The target is a bacterial RNA-binding S4 domain-containing protein. Its site combines a helix and neighbouring strands with loops, including the C-terminal tail, and the binder is a three-helix protein of 73 residues.

Target sequence: MSEPTDVPIRDDSIRLGQFLKLANLVESGAEAKPVIAAGEVRVNGETELRRGRQLREGDVVELGGQATRVTKGEGEIDVPW

Starting binder sequence: SAKERRRDLLWVRSSVYRVLDRKLRDNGRYPSRATAEVDLQNALLKELKRRGVRMSKKAIARQVKDVIDDLMQ

A model of the two together, with the target as the first chain:
């Protein structure tokens, strides 16, 4: 298994369902619920069935042969608003 | 490499998500879609250039639009 790809988040945690969409592991948020319920998602190597599972820095999420790691984002891009 | 490309694309997606989420939280609403698309693309071009990351304007625009579509419907 290759090294997970880092995905920075803004807060200290993020819900699993939201993370799957952010990390492009699903095409839409509606896809996250059935995929999680089917047991297709692993968090830190273990099957996770809860869409609301809180993920924190260092957690590794796997789906469909892809692995991502939650990291802490630093700074924001500079927008005028 | 393909791995670096995926990392950079996911960083771009995360950056758009984080800024839009902050704006909604702080102001209770997003900027207009047109404003968000222009300003996010410009900010990303500037930041990626500063970091020495090569990514085409077209690739950046695609990611910005995809995240906006997911968040702002």
């Amino acid at each position: 298994m290759s090294e997970p790809t880092d995905v920075p988040i803004r807060d200290d945690s993020i819900r699993l369902g939201q993370f799957l969409k952010l990390a492009n592991l699903v095409e839409s948020g509606a896809e996250a619920k059935p995929v999680i319920a089917a047991g297709e998602v692993r968090v830190n190597g273990e099957t996770e069935l809860r869409r609301g599972r809180q993920l924190r820095e260092g957690d590794v999420v796997e789906l469909g042969g892809q692995a991502t790691r939650v990291t802490k984002g630093e700074g924001e891009i500079d927008v005028p608003w | 490499s393909a791995k670096e490309r995926r990392r950079d694309l996911l960083w771009v997606r995360s950056s758009v998500y984080r800024v839009l989420d902050r704006k909604l939280r702080d102001n209770g609403r997003y900027p207009s879609r047109a404003t968000a698309e222009v300003d996010l693309q410009n900010a990303l071009l500037k930041e990626l250039k500063r970091r020495g990351v090569r990514m085409s304007k077209k690739a950046i625009a695609r990611q910005v639009k995809d995240v906006i579509d997911d968040l702002m419907q």

The starting design, the initial lead, lays its first helix across target Val7, Pro8, Arg10 and Leu22, while its first two helices meet the tail at Ile77 and Trp81. All structures, and all effects of mutation on binding, are computed rather than measured. Mutations always refer to the binder.

## Variant 1

In the p.Arg22Lys and p.Leu44Ala variant, the predicted bond with the target is far weaker than in the starting design. Binder Arg22 originally forms a salt bridge with target Glu76, and Leu44 rests against target Ile77. Shortening both side chains may loosen the hold on the tail, but the variant cannot be placed reliably.

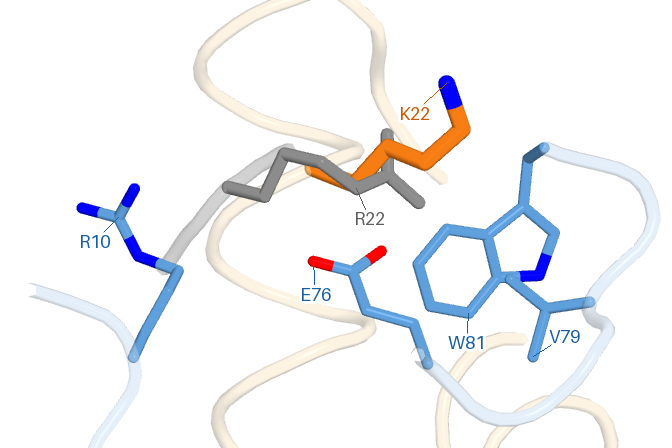
Binder p.Arg22Lys near target Arg10 and Glu76, with the old side chain gray, the new one orange and target residues blue. Throughout, dashed lines are the polar contacts of just the one model drawn; some don't hold up in repeat predictions, and the text doesn't count them.

## Variant 2

Once p.Arg18Leu and p.Arg22Ser are made, the modelled interaction is greatly strengthened. In the first helix, Leu18 keeps the arginine's contacts with target Ile9 and Arg10, while Ser22 exchanges the salt bridge to target Glu76 for a hydrogen bond to Arg10. Removing two positive charges beside a target arginine plausibly relieves repulsion, although neither mutation can be credited alone. Both are carried forward in the current lead.

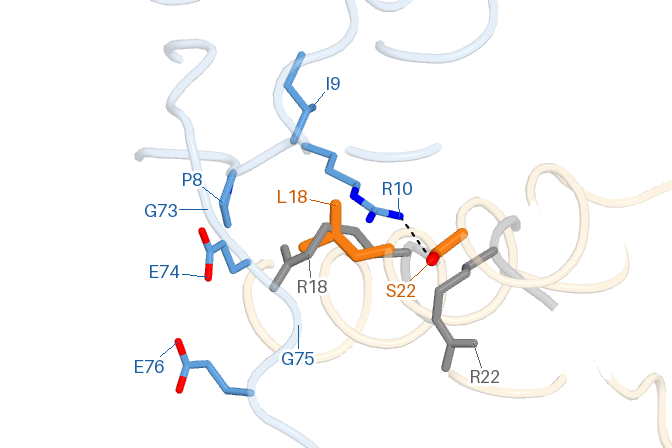
Binder p.Arg18Leu and p.Arg22Ser beside target Ile9, Arg10 and Glu76.

## Variant 3

The interaction made by the p.Pro31Lys and p.Asp70Glu variant is predicted to lose much of the current lead's strength. In the lead, loop residue Pro31 touches target Trp81, and Asp70 in the third helix hydrogen-bonds to the backbone of target Gly29. No dependable complex emerges, so a loosened loop or an overlong acid remains conjecture.

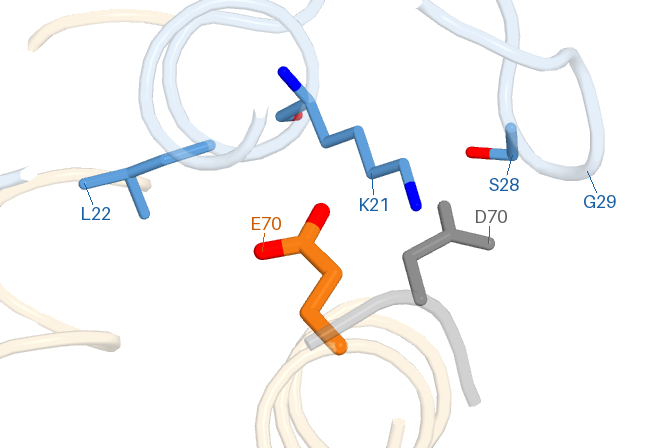
Binder p.Asp70Glu near target Lys21, Ser28 and Gly29.

## Variant 4

In the p.Ser14Ile, p.Ser22Tyr, p.Arg29Phe and p.Pro31Ile variant, computed binding is far weaker than in the current lead. Ile14 touches target Val7, Pro8 and Leu22, and both new loop residues meet target Trp81. However, the serines' hydrogen bonds to target Arg10 and the Pro8 backbone disappear, and binder Leu10 leaves target Thr5 and Val7. The added bulk may unseat the first helix.

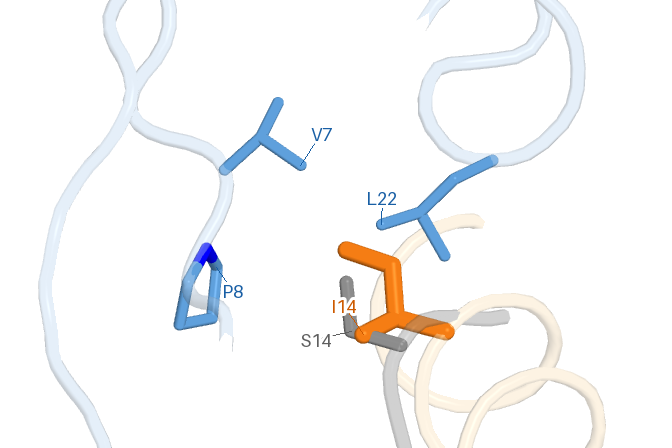
Binder p.Ser14Ile beside target Val7, Pro8 and Leu22.

## Variant 5

Once p.Tyr17His, p.Leu18Met, p.Glu47Arg and p.Leu71Asn are introduced, the predicted interaction is severely undermined. In the current lead, binder Tyr17 and Leu71 both cover target Leu22, Leu18 meets target Ile9, and Glu47 touches target Ile77. More polar residues around Leu22 could be costly, but the new arrangement is too uncertain to tell.

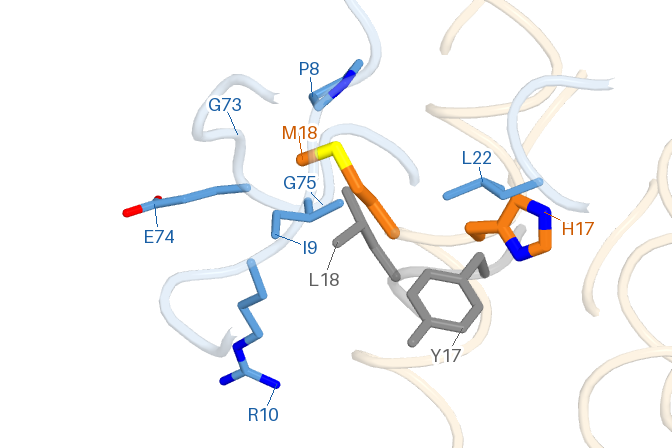
Binder p.Leu18Met and p.Tyr17His near target Ile9, Arg10 and Leu22.

## Variant 6

The modelled interaction of the p.Arg13Lys and p.Arg51Asn variant loses considerable strength against the current lead. Binder Arg13 ordinarily hydrogen-bonds to the backbone of target Lys21 and Leu22, whereas Arg51 has no persistent partner. Lysine keeps the charge but lacks arginine's broad array of hydrogen-bond donors, a possible cause that cannot be checked without a reliable complex.

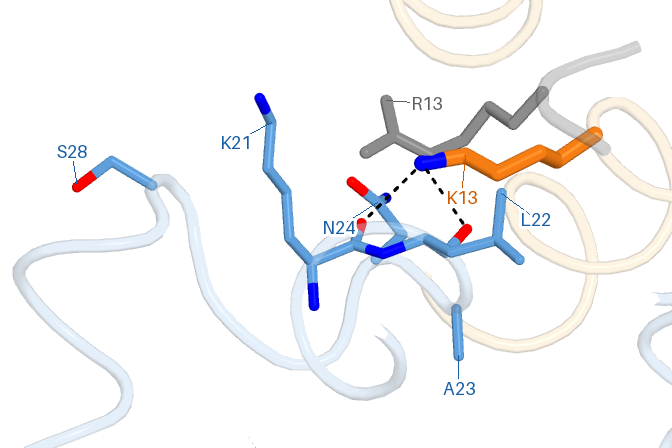
Binder p.Arg13Lys beside target Lys21, Leu22 and Asn24.

## Variant 7

In the p.Trp11Tyr, p.Val19Leu, p.Asp39Trp and p.Ala43Asn variant, binding is expected to be much weaker than in the current lead. Tyr11 still touches target Ile77, but Leu19 shifts from target Ile77 and Trp81 to Val79. In the second helix, Trp39 loses aspartate's hydrogen bond to target Trp81, and Asn43 gives up alanine's contact with Ile77. Larger side chains appear to displace the tail.

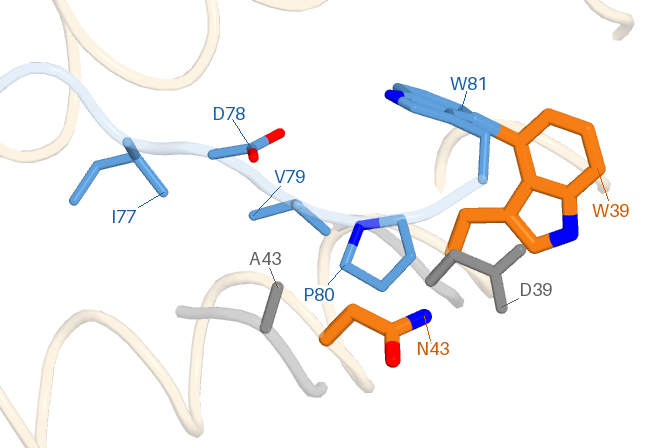
Binder p.Asp39Trp and p.Ala43Asn along target Ile77 to Trp81.

## Variant 8

Once p.Arg25Ile and p.Asp39Gln are made, the computed interaction is sharply weakened. Ile25 removes a positive charge near target Arg10 but finds no lasting contact. Gln39 still touches target Pro80 and hydrogen-bonds to Trp81, though it no longer packs against that tryptophan. Binder Leu10 and Tyr17 also lose target Val7 and Ile14, respectively. These modest shifts do not fully explain so large a decline.

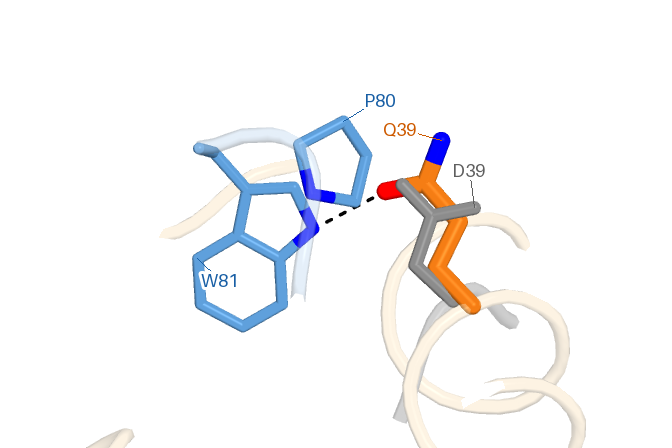
Binder p.Asp39Gln beside target Pro80 and Trp81.

## Variant 9

The interaction made by the p.Arg25Trp, p.Glu47Lys, p.Asp70Leu and p.Leu71Met variant is predicted to gain strength over the current lead. Leu70 trades aspartate's contacts with target Ser28 and Gly29 for a position against Gln18, Lys21 and Leu22. Binder Leu71 previously covers that patch, whereas Met71 only grazes it. Lys47 stays against target Ile77 and adds a hydrogen bond to the Glu76 backbone, while Trp25 has no stable partner but removes a charge near target Arg10.

Elsewhere, binder Trp11 gains a hydrogen bond to target Glu76, and Ser14 loses its bond to target Pro8. Better charge matching and nonpolar cover of the target helix may both contribute. All four mutations pass into the current lead.

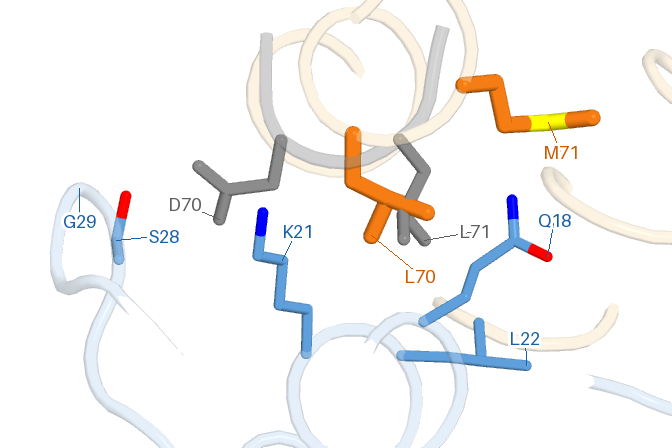
Binder p.Asp70Leu and p.Leu71Met beside target Gln18, Lys21 and Leu22.

## Variant 10

In the p.Leu9Ile, p.Trp11Phe, p.Ser15Thr and p.Lys23Glu variant, the modelled bond is far weaker than in the current lead. Ile9 retains only a glancing contact with target Asn24. Phe11 cannot donate tryptophan's hydrogen bond to target Glu76, and both it and Thr15 lose target Ile77. Glu23 forfeits lysine's bond to the backbone of target Trp81. Together these losses suggest a poorer grip on the tail.

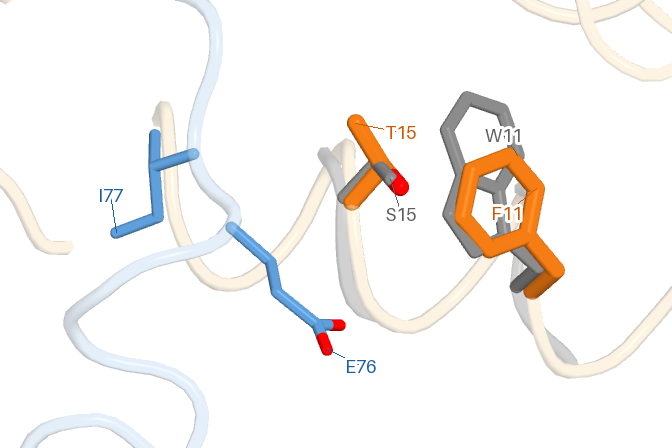
Binder p.Trp11Phe and p.Ser15Thr near target Glu76 and Ile77.

## Variant 11

Once p.Leu10Asn, p.Leu18Arg, p.Lys23Tyr and p.Lys47Glu are combined, predicted binding is heavily undermined. In the current lead, Leu10 meets target Val7, Leu18 lies against target Arg10, and the lysines hydrogen-bond to the tail backbone. The variant's placement is unresolved, but returning arginine beside target Arg10 and glutamate beside target Glu76 could create repulsion at both points.

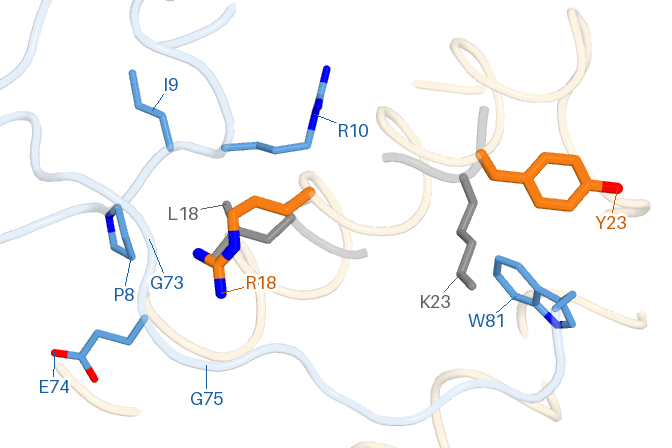
Binder p.Leu18Arg and p.Lys23Tyr with target Ile9, Arg10 and Trp81.

## Variant 12

The computed interaction of the p.Arg6Lys, p.Leu10Phe, p.Ser22Gln and p.Leu40Val variant falls far short of the current lead's. There, Arg6 hydrogen-bonds to target Gln66, Thr68 and the Ala23 backbone, while Leu10, Ser22 and Leu40 touch target Val7, Arg10 and Val79, respectively. Lysine may not sustain that network, and phenylalanine may crowd the strand, but no trustworthy structure confirms either.

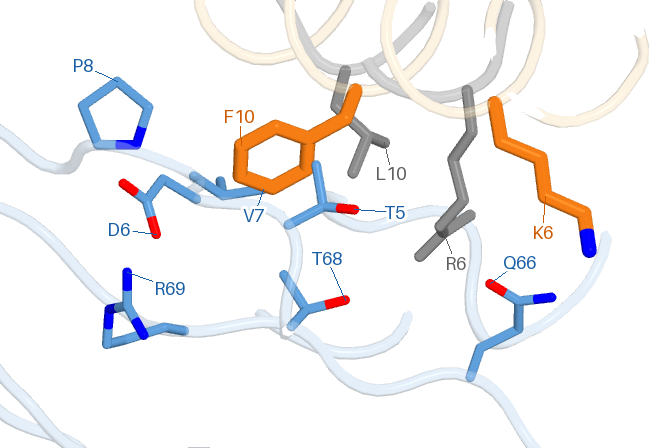
Binder p.Leu10Phe and p.Arg6Lys near target Thr5, Val7, Gln66 and Thr68.

## Variant 13

In the p.Leu10Asn and p.Asp39Gln variant, predicted affinity is much lower than in the current lead. Leu10 sits against target Thr5, Val7 and Ala23, which Asn10 merely brushes, suggesting that an amide suits this largely nonpolar patch poorly. Gln39 again keeps the hydrogen bond to target Trp81 without the packing, so either mutation may contribute.

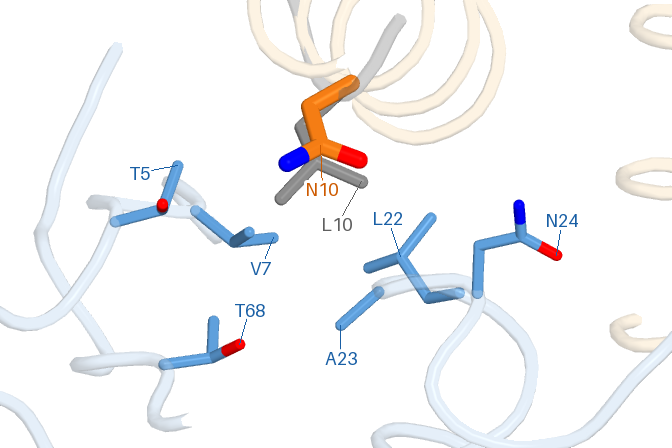
Binder p.Leu10Asn beside target Thr5, Val7 and Ala23.

## Variant 14

Once p.Arg13Thr, p.Trp25Lys, p.Asp39Tyr and p.Leu70Asp are made, the interaction is expected to weaken greatly. The new contacts cannot be assigned with confidence. Threonine is probably too short to reach the backbone of target Lys21 and Leu22 as Arg13 does, tyrosine may disturb the fit against target Pro80 and Trp81, and aspartate replaces nonpolar cover on the target helix. Binder Trp25 has no regular contact to lose.

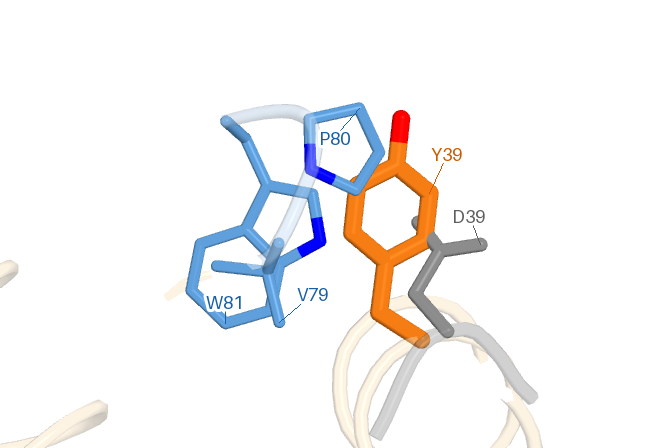
Binder p.Asp39Tyr near target Val79, Pro80 and Trp81.

## Variant 15

The interaction made by the p.Lys3Ser, p.Arg6Tyr, p.Tyr17Ala and p.Leu40Gly variant loses a great deal of predicted strength against the current lead. Binder Lys3 has no consistent partner, but Arg6 bonds to target Gln66 and Thr68, Tyr17 covers target Ile9, Ile14 and Leu22, and Leu40 meets target Val79. Alanine and glycine presumably strip away packing, though no credible binding geometry is obtained.

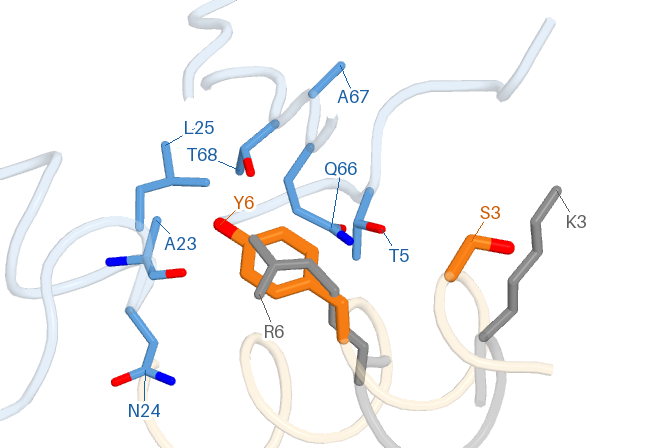
Binder p.Arg6Tyr and p.Lys3Ser near target Ala23, Gln66 and Thr68.

## Variant 16

In the p.Ser15Asp and p.Tyr30Glu variant, the modelled bond is far weaker than in the current lead. Ser15 and loop residue Tyr30 touch target Ile77 and Trp81, respectively, but neither replacement maintains a contact. Binder Arg6 also loses its hydrogen bond to target Thr68. The acidic tail may repel the added carboxylates.

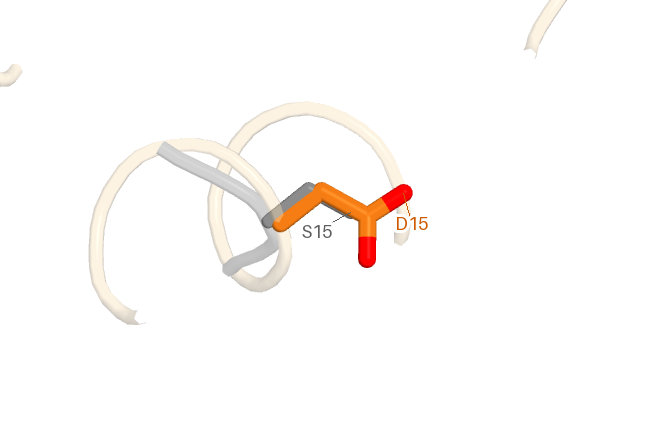
The site of p.Ser15Asp on the binder, with no target residue close enough to be drawn.

## The resulting interface

The best design overall is variant 9, predicted to bind far more strongly than the start. It carries p.Arg18Leu, p.Arg22Ser, p.Arg25Trp, p.Glu47Lys, p.Asp70Leu and p.Leu71Met.

Final binder sequence: SAKERRRDLLWVRSSVYLVLDSKLWDNGRYPSRATAEVDLQNALLKKLKRRGVRMSKKAIARQVKDVIDLMMQ

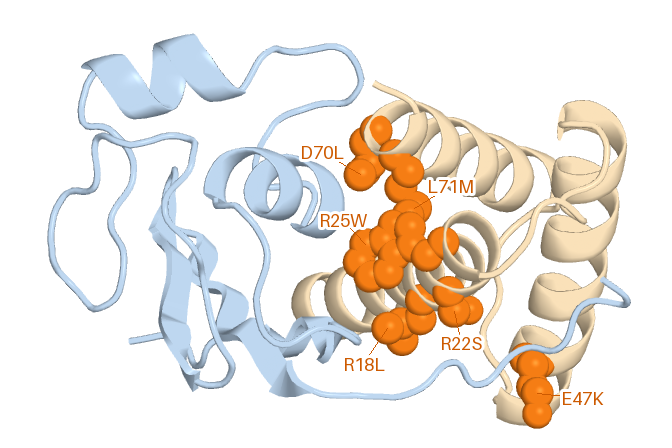
The final complex, with the target pale blue, the binder pale orange and side chains that differ from the start as orange spheres.

Because every variant combines mutations, preferences at single positions are inferences. Along the binder's first helix, the predictions favor arginine at 6 and 13 for hydrogen bonds to the target helix backbone, leucine at 10 against target Val7 and Ala23, and tyrosine at 17 over target Ile9, Ile14 and Leu22. Near target Arg10 they favor uncharged residues, with leucine at 18 and a small serine at 22. Leucine at 70 supplies nonpolar cover for the target helix.

Around the target's tail, the favored binder pairs compact residues (Ser15, Val19 and Ala43) with hydrogen-bonding partners (Trp11, Lys23, Asp39 and Lys47). The predictions argue against adding positive charge beside target Arg10, adding acids or bulk along the tail, and trimming the binder's nonpolar contacts. Even mild exchanges, such as lysine for binder Arg13 or glutamine for Asp39, appear only in variants with much weaker computed binding.